The target was a bacterial peptidase A2 domain-containing protein.

Target sequence: MGTFFQTIEIAASLSGPFEAIEVLVDTGASYTWIPSPALSRLDTVPLFREQFILADGSIIEREATQIVVRLKDRSLFTICIYGDEGSMPLLGAVTLEEFGLGVDPINKRLIRVPLYLV

Starting nanobody, numbered sequentially like the target: DVQLVESGGGLVHPGGSLRLSCAASGRTSSIYAMGWFRQAPGKDREFVAAISLLSGSTYYADSVQGRFTISRDNDKNSVYLQMNSLKPEDTAVYYCAAKKEYLINWGPEEFDYWGRGTQVTVSS

This is the structural model for those sequences.
Amino acid sequence: MGTFFQTIEIAASLSGPFEAIEVLVDTGASYTWIPSPALSRLDTVPLFREQFILADGSIIEREATQIVVRLKDRSLFTICIYGDEGSMPLLGAVTLEEFGLGVDPINKRLIRVPLYLV
Amino acid sequence: DVQLVESGGGLVHPGGSLRLSCAASGRTSSIYAMGWFRQAPGKDREFVAAISLLSGSTYYADSVQGRFTISRDNDKNSVYLQMNSLKPEDTAVYYCAAKKEYLINWGPEEFDYWGRGTQVTVSS
Repeated sequence: MGTFFQTIEIAASLSGPFEAIEVLVDTGASYTWIPSPALSRLDTVPLFREQFILADGSIIEREATQIVVRLKDRSLFTICIYGDEGSMPLLGAVTLEEFGLGVDPINKRLIRVPLYLV
Repeated sequence: DVQLVESGGGLVHPGGSLRLSCAASGRTSSIYAMGWFRQAPGKDREFVAAISLLSGSTYYADSVQGRFTISRDNDKNSVYLQMNSLKPEDTAVYYCAAKKEYLINWGPEEFDYWGRGTQVTVSS
């Protein structure tokens, strides 16, 4: 359940160049989604295709790649889906888990997930 | 399919204030951000300020930081530029602009829709 916007930086490689983008934090989405025009500006290369089941039960297929996300002083590769032009950019659950982040729904922000249980 | 109409320009003495307005109509649900550019005679169009219609985050050129404030109304169809402490170098035609893409970059080539402009003149 994503309910707030987060600015992240994205690039095709660890060396950049990086572009800043506003994304909706959406833990209901598995992968991060970025509209295709923004990914094309970064010169990303599609690596595979993935199928998705929409809320109405229909199936769509989209190209996917890996991008670098810079967030909270970390830069990590993550799977990114090519979204339609004009679609909402989404920061997905896989990316959040890779960064060790969770959602604070009350304060509408990303927080570090505790690392140890005793 | 999106029209932008500016208003509020005029003549003002140095140190004065003006408030520009921009009303958007048409397919406004496709707009991510709105902003202002300006063009002085003989110069390139330059970024002044922008606001995300999604988050409300604001962005300013260094030359106007602290003097100008961009804001939006509750229905997100209008944006405003409050210009305080105006200087002669602020004299320009001010253009409202809107963009569809969520990238946080403010070059004029990144904006999809443009108003016709309103003249602001700061003169003694």

All structures and binding outcomes here were predictions, with no experimental measurements behind them.

The first variant carried N105K in CDR3, where the asparagine had hydrogen-bonded to target E19. Interaction with the target was predicted to be favoured, and the variant became the incumbent. The lysine lay against E19 and formed a salt bridge, which probably outweighed its proximity to the like-charged target R41.

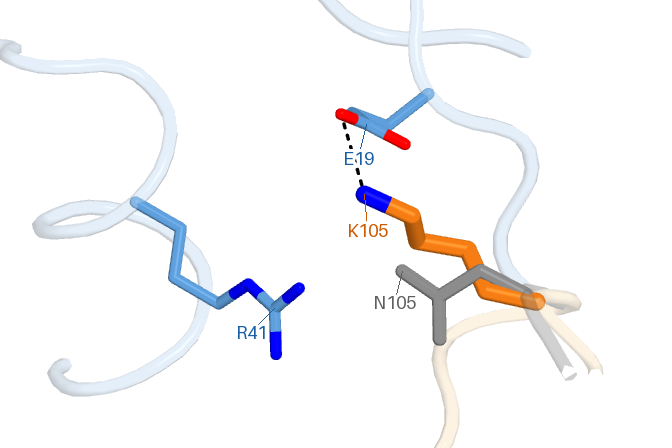
N105K beside target E19 and R41, with the old side chain in gray, the new one in orange and target residues in blue. In every panel, a dashed line is a polar contact in that particular model; the discussion ignores those that don't recur across predictions.

L54E/K105N changed a CDR2 leucine that rested on target F5 and M88, and removed the lysine paired with target E19. Next to the incumbent, this variant was predicted to bind far worse. It could not be placed reliably on the target. Since the starting design had docked with N105, the likelier cause was the charge introduced against a hydrophobic patch.

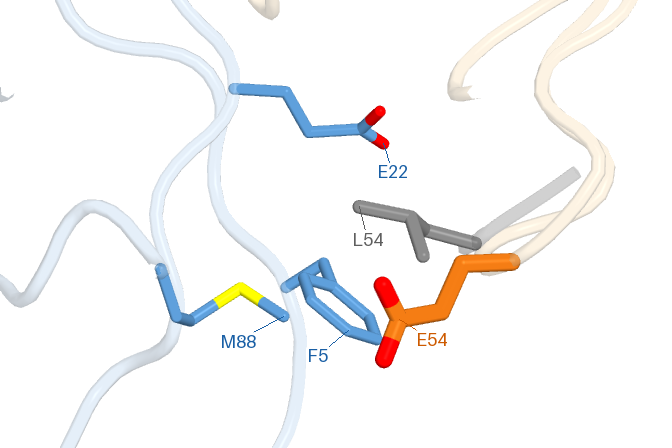
L54E overlaid on the earlier design's pose, near target F5, E22 and M88.

L103F replaced a CDR3 leucine in contact with target I21, A38 and R41. The model suggested much higher affinity than before, and the swap was carried forward. The phenylalanine kept those neighbours and also reached target I10, E19 and L42, while binder E101 gained packing and a salt bridge with R41. The larger ring apparently filled the space between the target's strands and helix more completely.

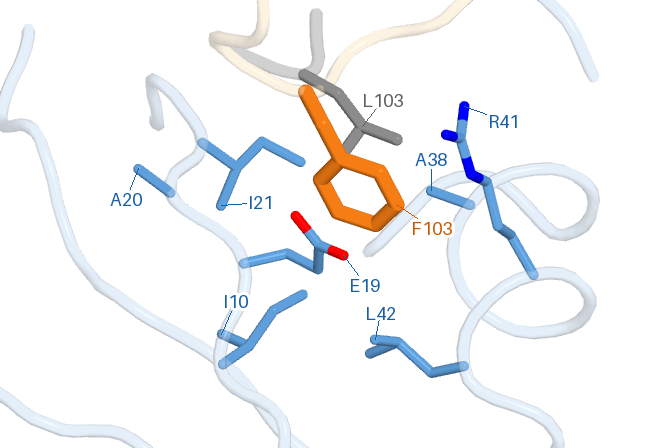
L103F among target I10, E19, I21, A38, R41 and L42.

Y102F removed the hydroxyl from a CDR3 tyrosine that touched target I21, P35 and P89 and hydrogen-bonded to the backbone of target G86 and S87. Under this variant, the modelled interaction was disfavoured. The ring kept I21 and P89, and a main-chain hydrogen bond to target E22 appeared, but the bonds to G86 and S87 vanished, as did those from binder S57 and Y59 to E22. Leaving the target loop without a polar partner may have been the cost.

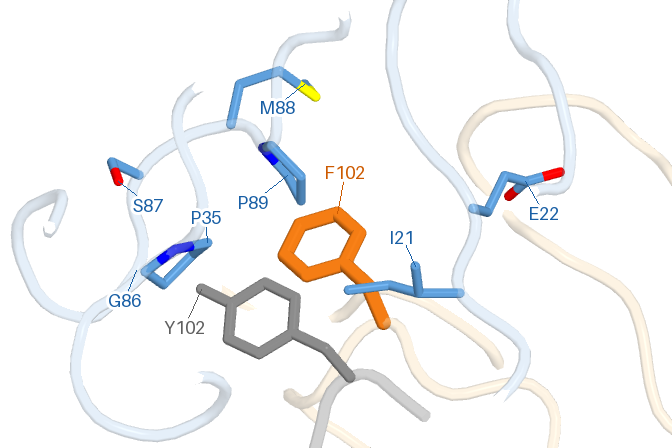
Y102F with target I21, E22, P35, G86, S87 and P89.

E110D shortened a CDR3 glutamate that formed a salt bridge with target R41. The variant was expected to bind about as well as the incumbent, which was retained. The aspartate made no lasting contact, and binder E101 no longer lay against R41. The bridge from position 110 therefore seemed to contribute little.

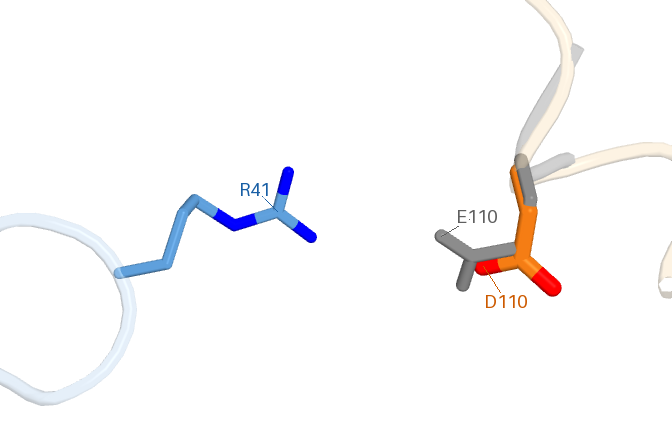
E110D near target R41.

F103H put a smaller, more polar ring in place of the phenylalanine seated among target I10, E19, I21, A38, R41 and L42. Predicted affinity fell far below the incumbent's. Histidine touched only E19 and R41, and binder S57 and Y59 lost their hydrogen bonds to target E22. The hydrophobic part of this pocket appeared poorly suited to an imidazole.

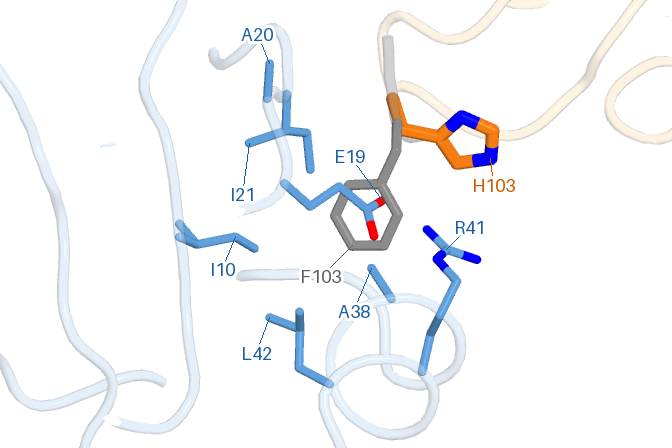
F103H among target I10, E19, I21, A38, R41 and L42.

Y102V/I104L changed the tyrosine bonded to target G86 and S87, together with an isoleucine that lay along target A20, I21 and E22 and shared a main-chain hydrogen bond with A20. The computed interaction was favoured, and both swaps entered the incumbent. L104 preserved the isoleucine's contacts, whereas V102 touched only I21. Binder Y32, in CDR1, left E22 and took over the hydrogen bonds to the G86 and S87 backbone. A small residue at 102 may have made room for this substitute partner, which Y102F had lacked, although neither swap was tested alone.

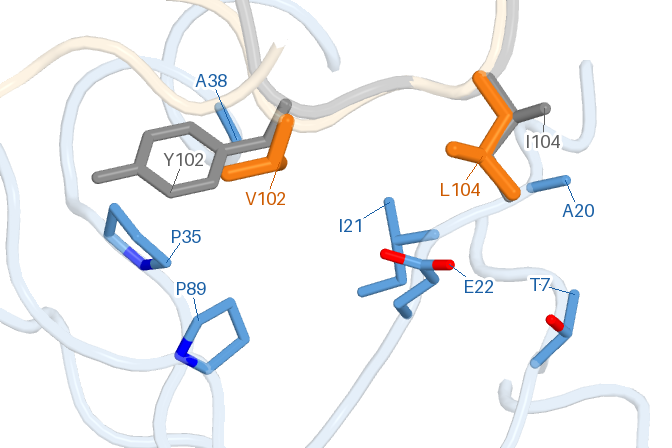
Y102V/I104L with target A20, I21, E22, P35 and P89.

K100R/F103W altered a CDR3 lysine salt-bridged to target E85 and the phenylalanine in the pocket around target I21 and L42. Compared with the incumbent, the variant was predicted to bind worse. Arginine kept the bridge, and tryptophan kept the pocket contacts and added target A20. However, binder E101 lost its contact with target A38, and binder K105 its packing with target E19. The bulkier ring may have displaced its neighbours, but this pair alone could not establish that.

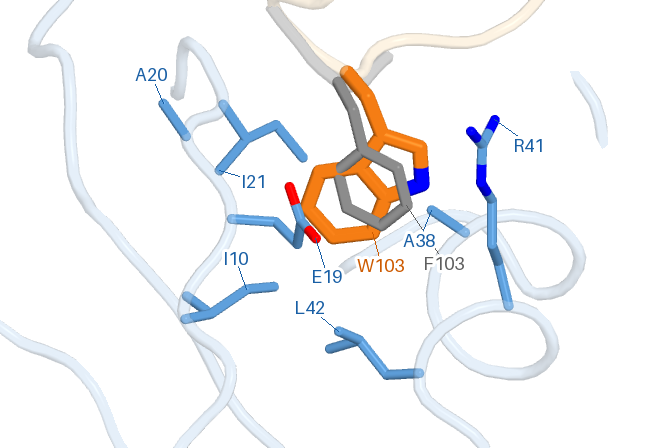
F103W among target I10, E19, A20, I21, A38, R41 and L42.

S30Q/F103V replaced a CDR1 serine that grazed target E85 and G86, along with the same pocket phenylalanine. The model put affinity much lower than before. Glutamine found no stable partner, and valine reached only target E19 and R41. Although the swaps were not separated, the loss of hydrophobic contacts resembled that of F103H and suggested an underfilled pocket.

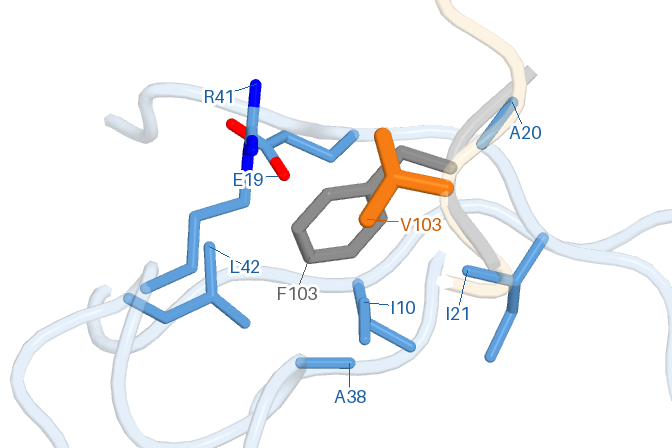
F103V among target I10, E19, I21, A38, R41 and L42.

E101Y replaced the CDR3 glutamate that touched target A38 and paired with target R41. The predicted interaction was essentially unaffected, and the swap was not kept. Tyrosine lay against target P37 and R41, and binder S30 settled against target E85, while binder K100 lost its bridge to E85 and F103 its contact with target I10. New packing may have roughly offset these losses.

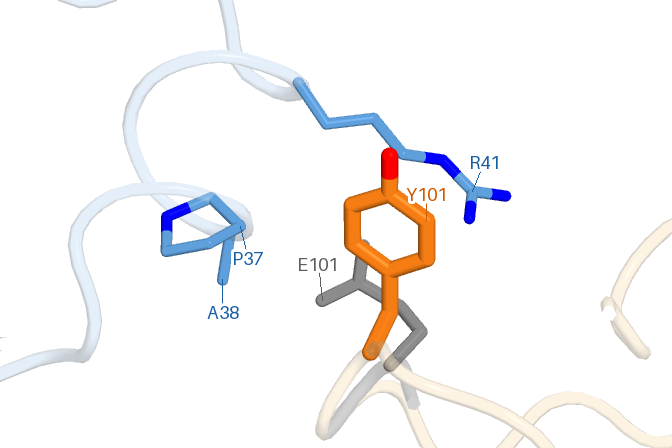
E101Y beside target P37, A38 and R41.

Y59W exchanged a tyrosine in the CDR2 region that hydrogen-bonded to target E22. In the model, this variant and the incumbent bound about equally well, so Y59 stayed. Tryptophan only brushed E22. The lost bond seemed dispensable, perhaps because binder serines also engaged that carboxylate.

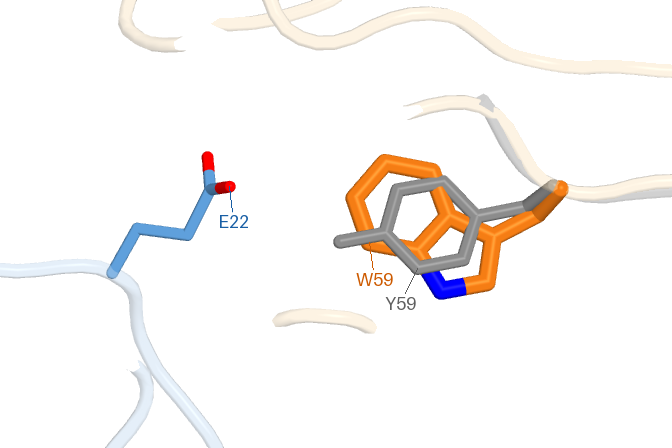
Y59W near target E22.

S52A/E101R changed a CDR2 serine hydrogen-bonded to target E22 and the glutamate bridged to target R41. The computed affinity dropped sharply. Alanine made only slight contact with E22, and arginine placed a positive charge near R41. Binder L54 also lost target P89, and F103 lost target I21. Since E101Y had been tolerated, removing the glutamate was an unlikely explanation by itself; charge repulsion, the missing serine bond or both could have been responsible.

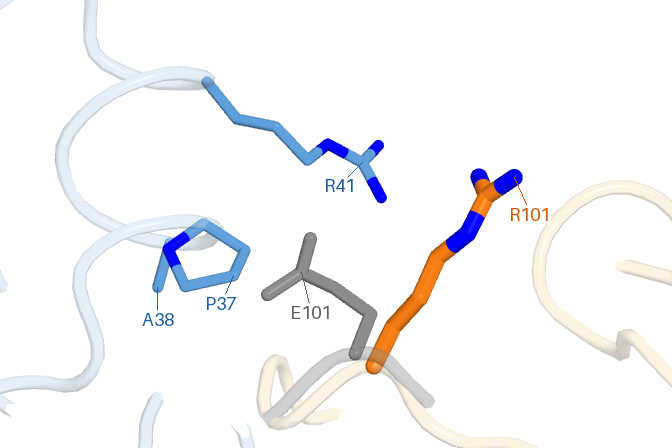
E101R beside target P37, A38 and R41.

S29R lengthened a CDR1 residue that had only glancing contact with target G86. Under this variant, the modelled interaction was about the same, and the incumbent stood. Arginine likewise just skimmed G86 and formed no bridge with target E85, suggesting that the position was too peripheral for the charge to matter.

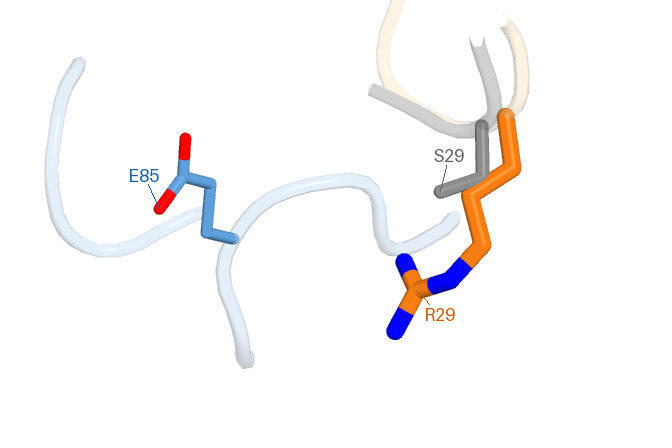
S29R near target E85.

S55Y replaced a CDR2 serine that sat against target F5 and hydrogen-bonded to target E22. Next to the incumbent, the variant was expected to bind far worse. Tyrosine touched target F5, E22, M88 and P89, and traded the E22 hydrogen bond for one to the P89 backbone. These broader contacts did not explain the result, though the ring may have crowded a tight site.

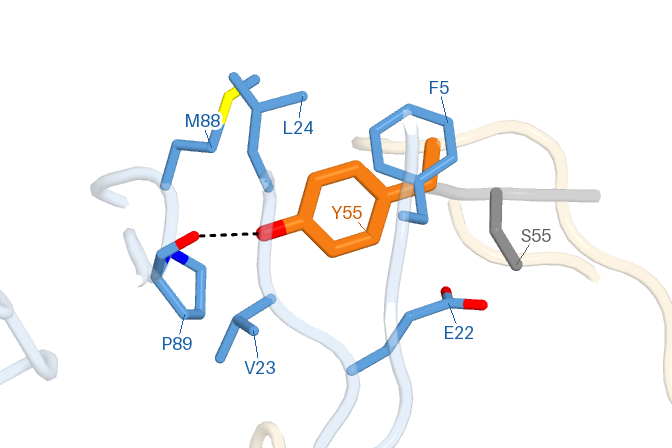
S55Y among target F5, E22, V23, L24, M88 and P89.

L104F put an aromatic ring in place of the leucine lying along target A20, I21 and E22. The model indicated a large loss of affinity. The main-chain bond to A20 survived, but the contact with I21 disappeared, as did binder Y59's hydrogen bond to E22. A flat, rigid ring probably fitted this strand surface less well than a branched aliphatic side chain.

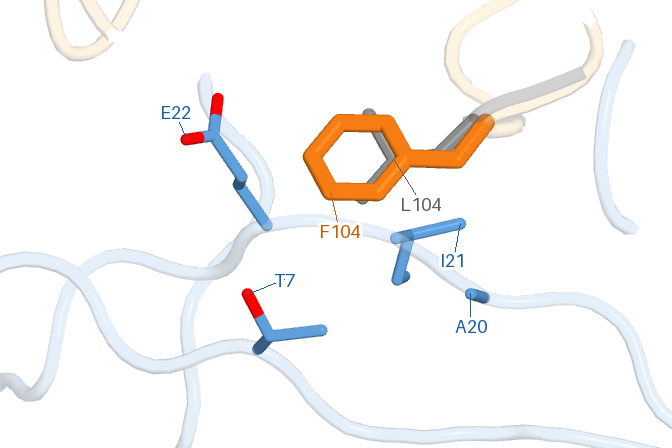
L104F with target T7, A20, I21 and E22.

L104E introduced a negative charge at the same leucine, on the target's A20–E22 strand. Interaction with the target was predicted to be strongly disfavoured. No dependable binding arrangement emerged. Glutamate would presumably have given up hydrophobic contact while bringing a carboxylate close to target E22.

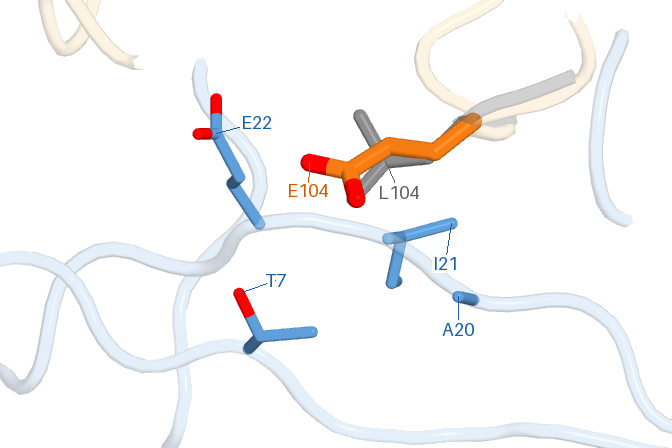
L104E overlaid on the earlier design's pose, near target T7, A20, I21 and E22.

S55A removed the hydroxyl from the serine that touched target F5 and bonded to target E22. Its predicted binding roughly matched the incumbent's, and the serine was retained. Alanine rested against both residues without the hydrogen bond. This suggested that small size mattered more here than the hydroxyl, and that bulk had been the problem with S55Y.

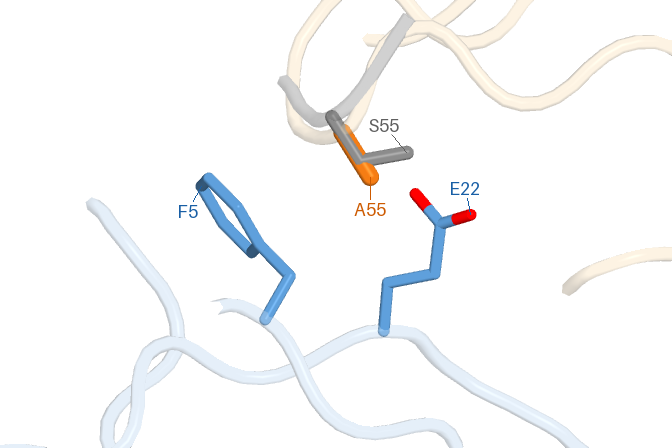
S55A beside target F5 and E22.

K100R, on its own, replaced the lysine paired with target E85. The model left affinity about where it had been, and the swap was not adopted. Arginine maintained the salt bridge, so either basic residue appeared to serve. By inference, the decline under K100R/F103W had come mainly from the tryptophan.

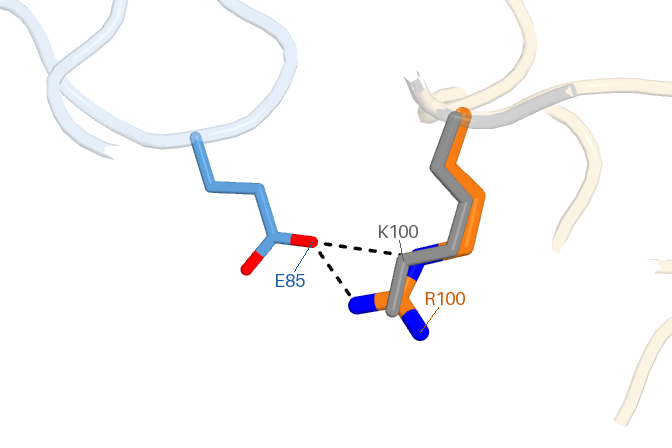
K100R beside target E85.

The best design overall carried Y102V/L103F/I104L/N105K. It was predicted to bind far better than the starting nanobody, with a confidently modelled interface.

Final sequence: DVQLVESGGGLVHPGGSLRLSCAASGRTSSIYAMGWFRQAPGKDREFVAAISLLSGSTYYADSVQGRFTISRDNDKNSVYLQMNSLKPEDTAVYYCAAKKEVFLKWGPEEFDYWGRGTQVTVSS

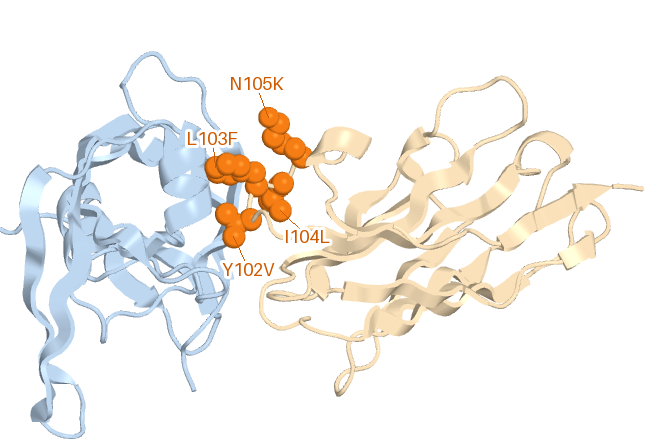
The final complex, with the target in pale blue, the binder in pale orange and side chains that differ from the start as orange spheres.

Taken together, the predictions favoured a binder anchored by CDR3 along the target's E19–E22 strand and neighbouring helix. At binder position 103, phenylalanine best suited the pocket lined by target I10, I21, A38 and L42. Position 104 called for a branched aliphatic residue with its main chain bonded to target A20, and position 105 for a lysine facing target E19. Valine at 102 did well alongside L104, with binder Y32 supplying hydrogen bonds to the target G86–S87 backbone. In CDR2, the models favoured a hydrophobic residue at 54 against target F5 and M88, a small one at 55, and retention of polar partners for target E22, particularly S52, whose removal was never tested alone. Binder positions 29, 59, 100, 101 and 110 each tolerated a single swap without predicted gain. The changes to avoid were smaller, polar or probably larger side chains at 103, an aromatic or acidic residue at 104, bulk at 55 and, less certainly, an acid at 54 or a positive charge at 101 facing target R41.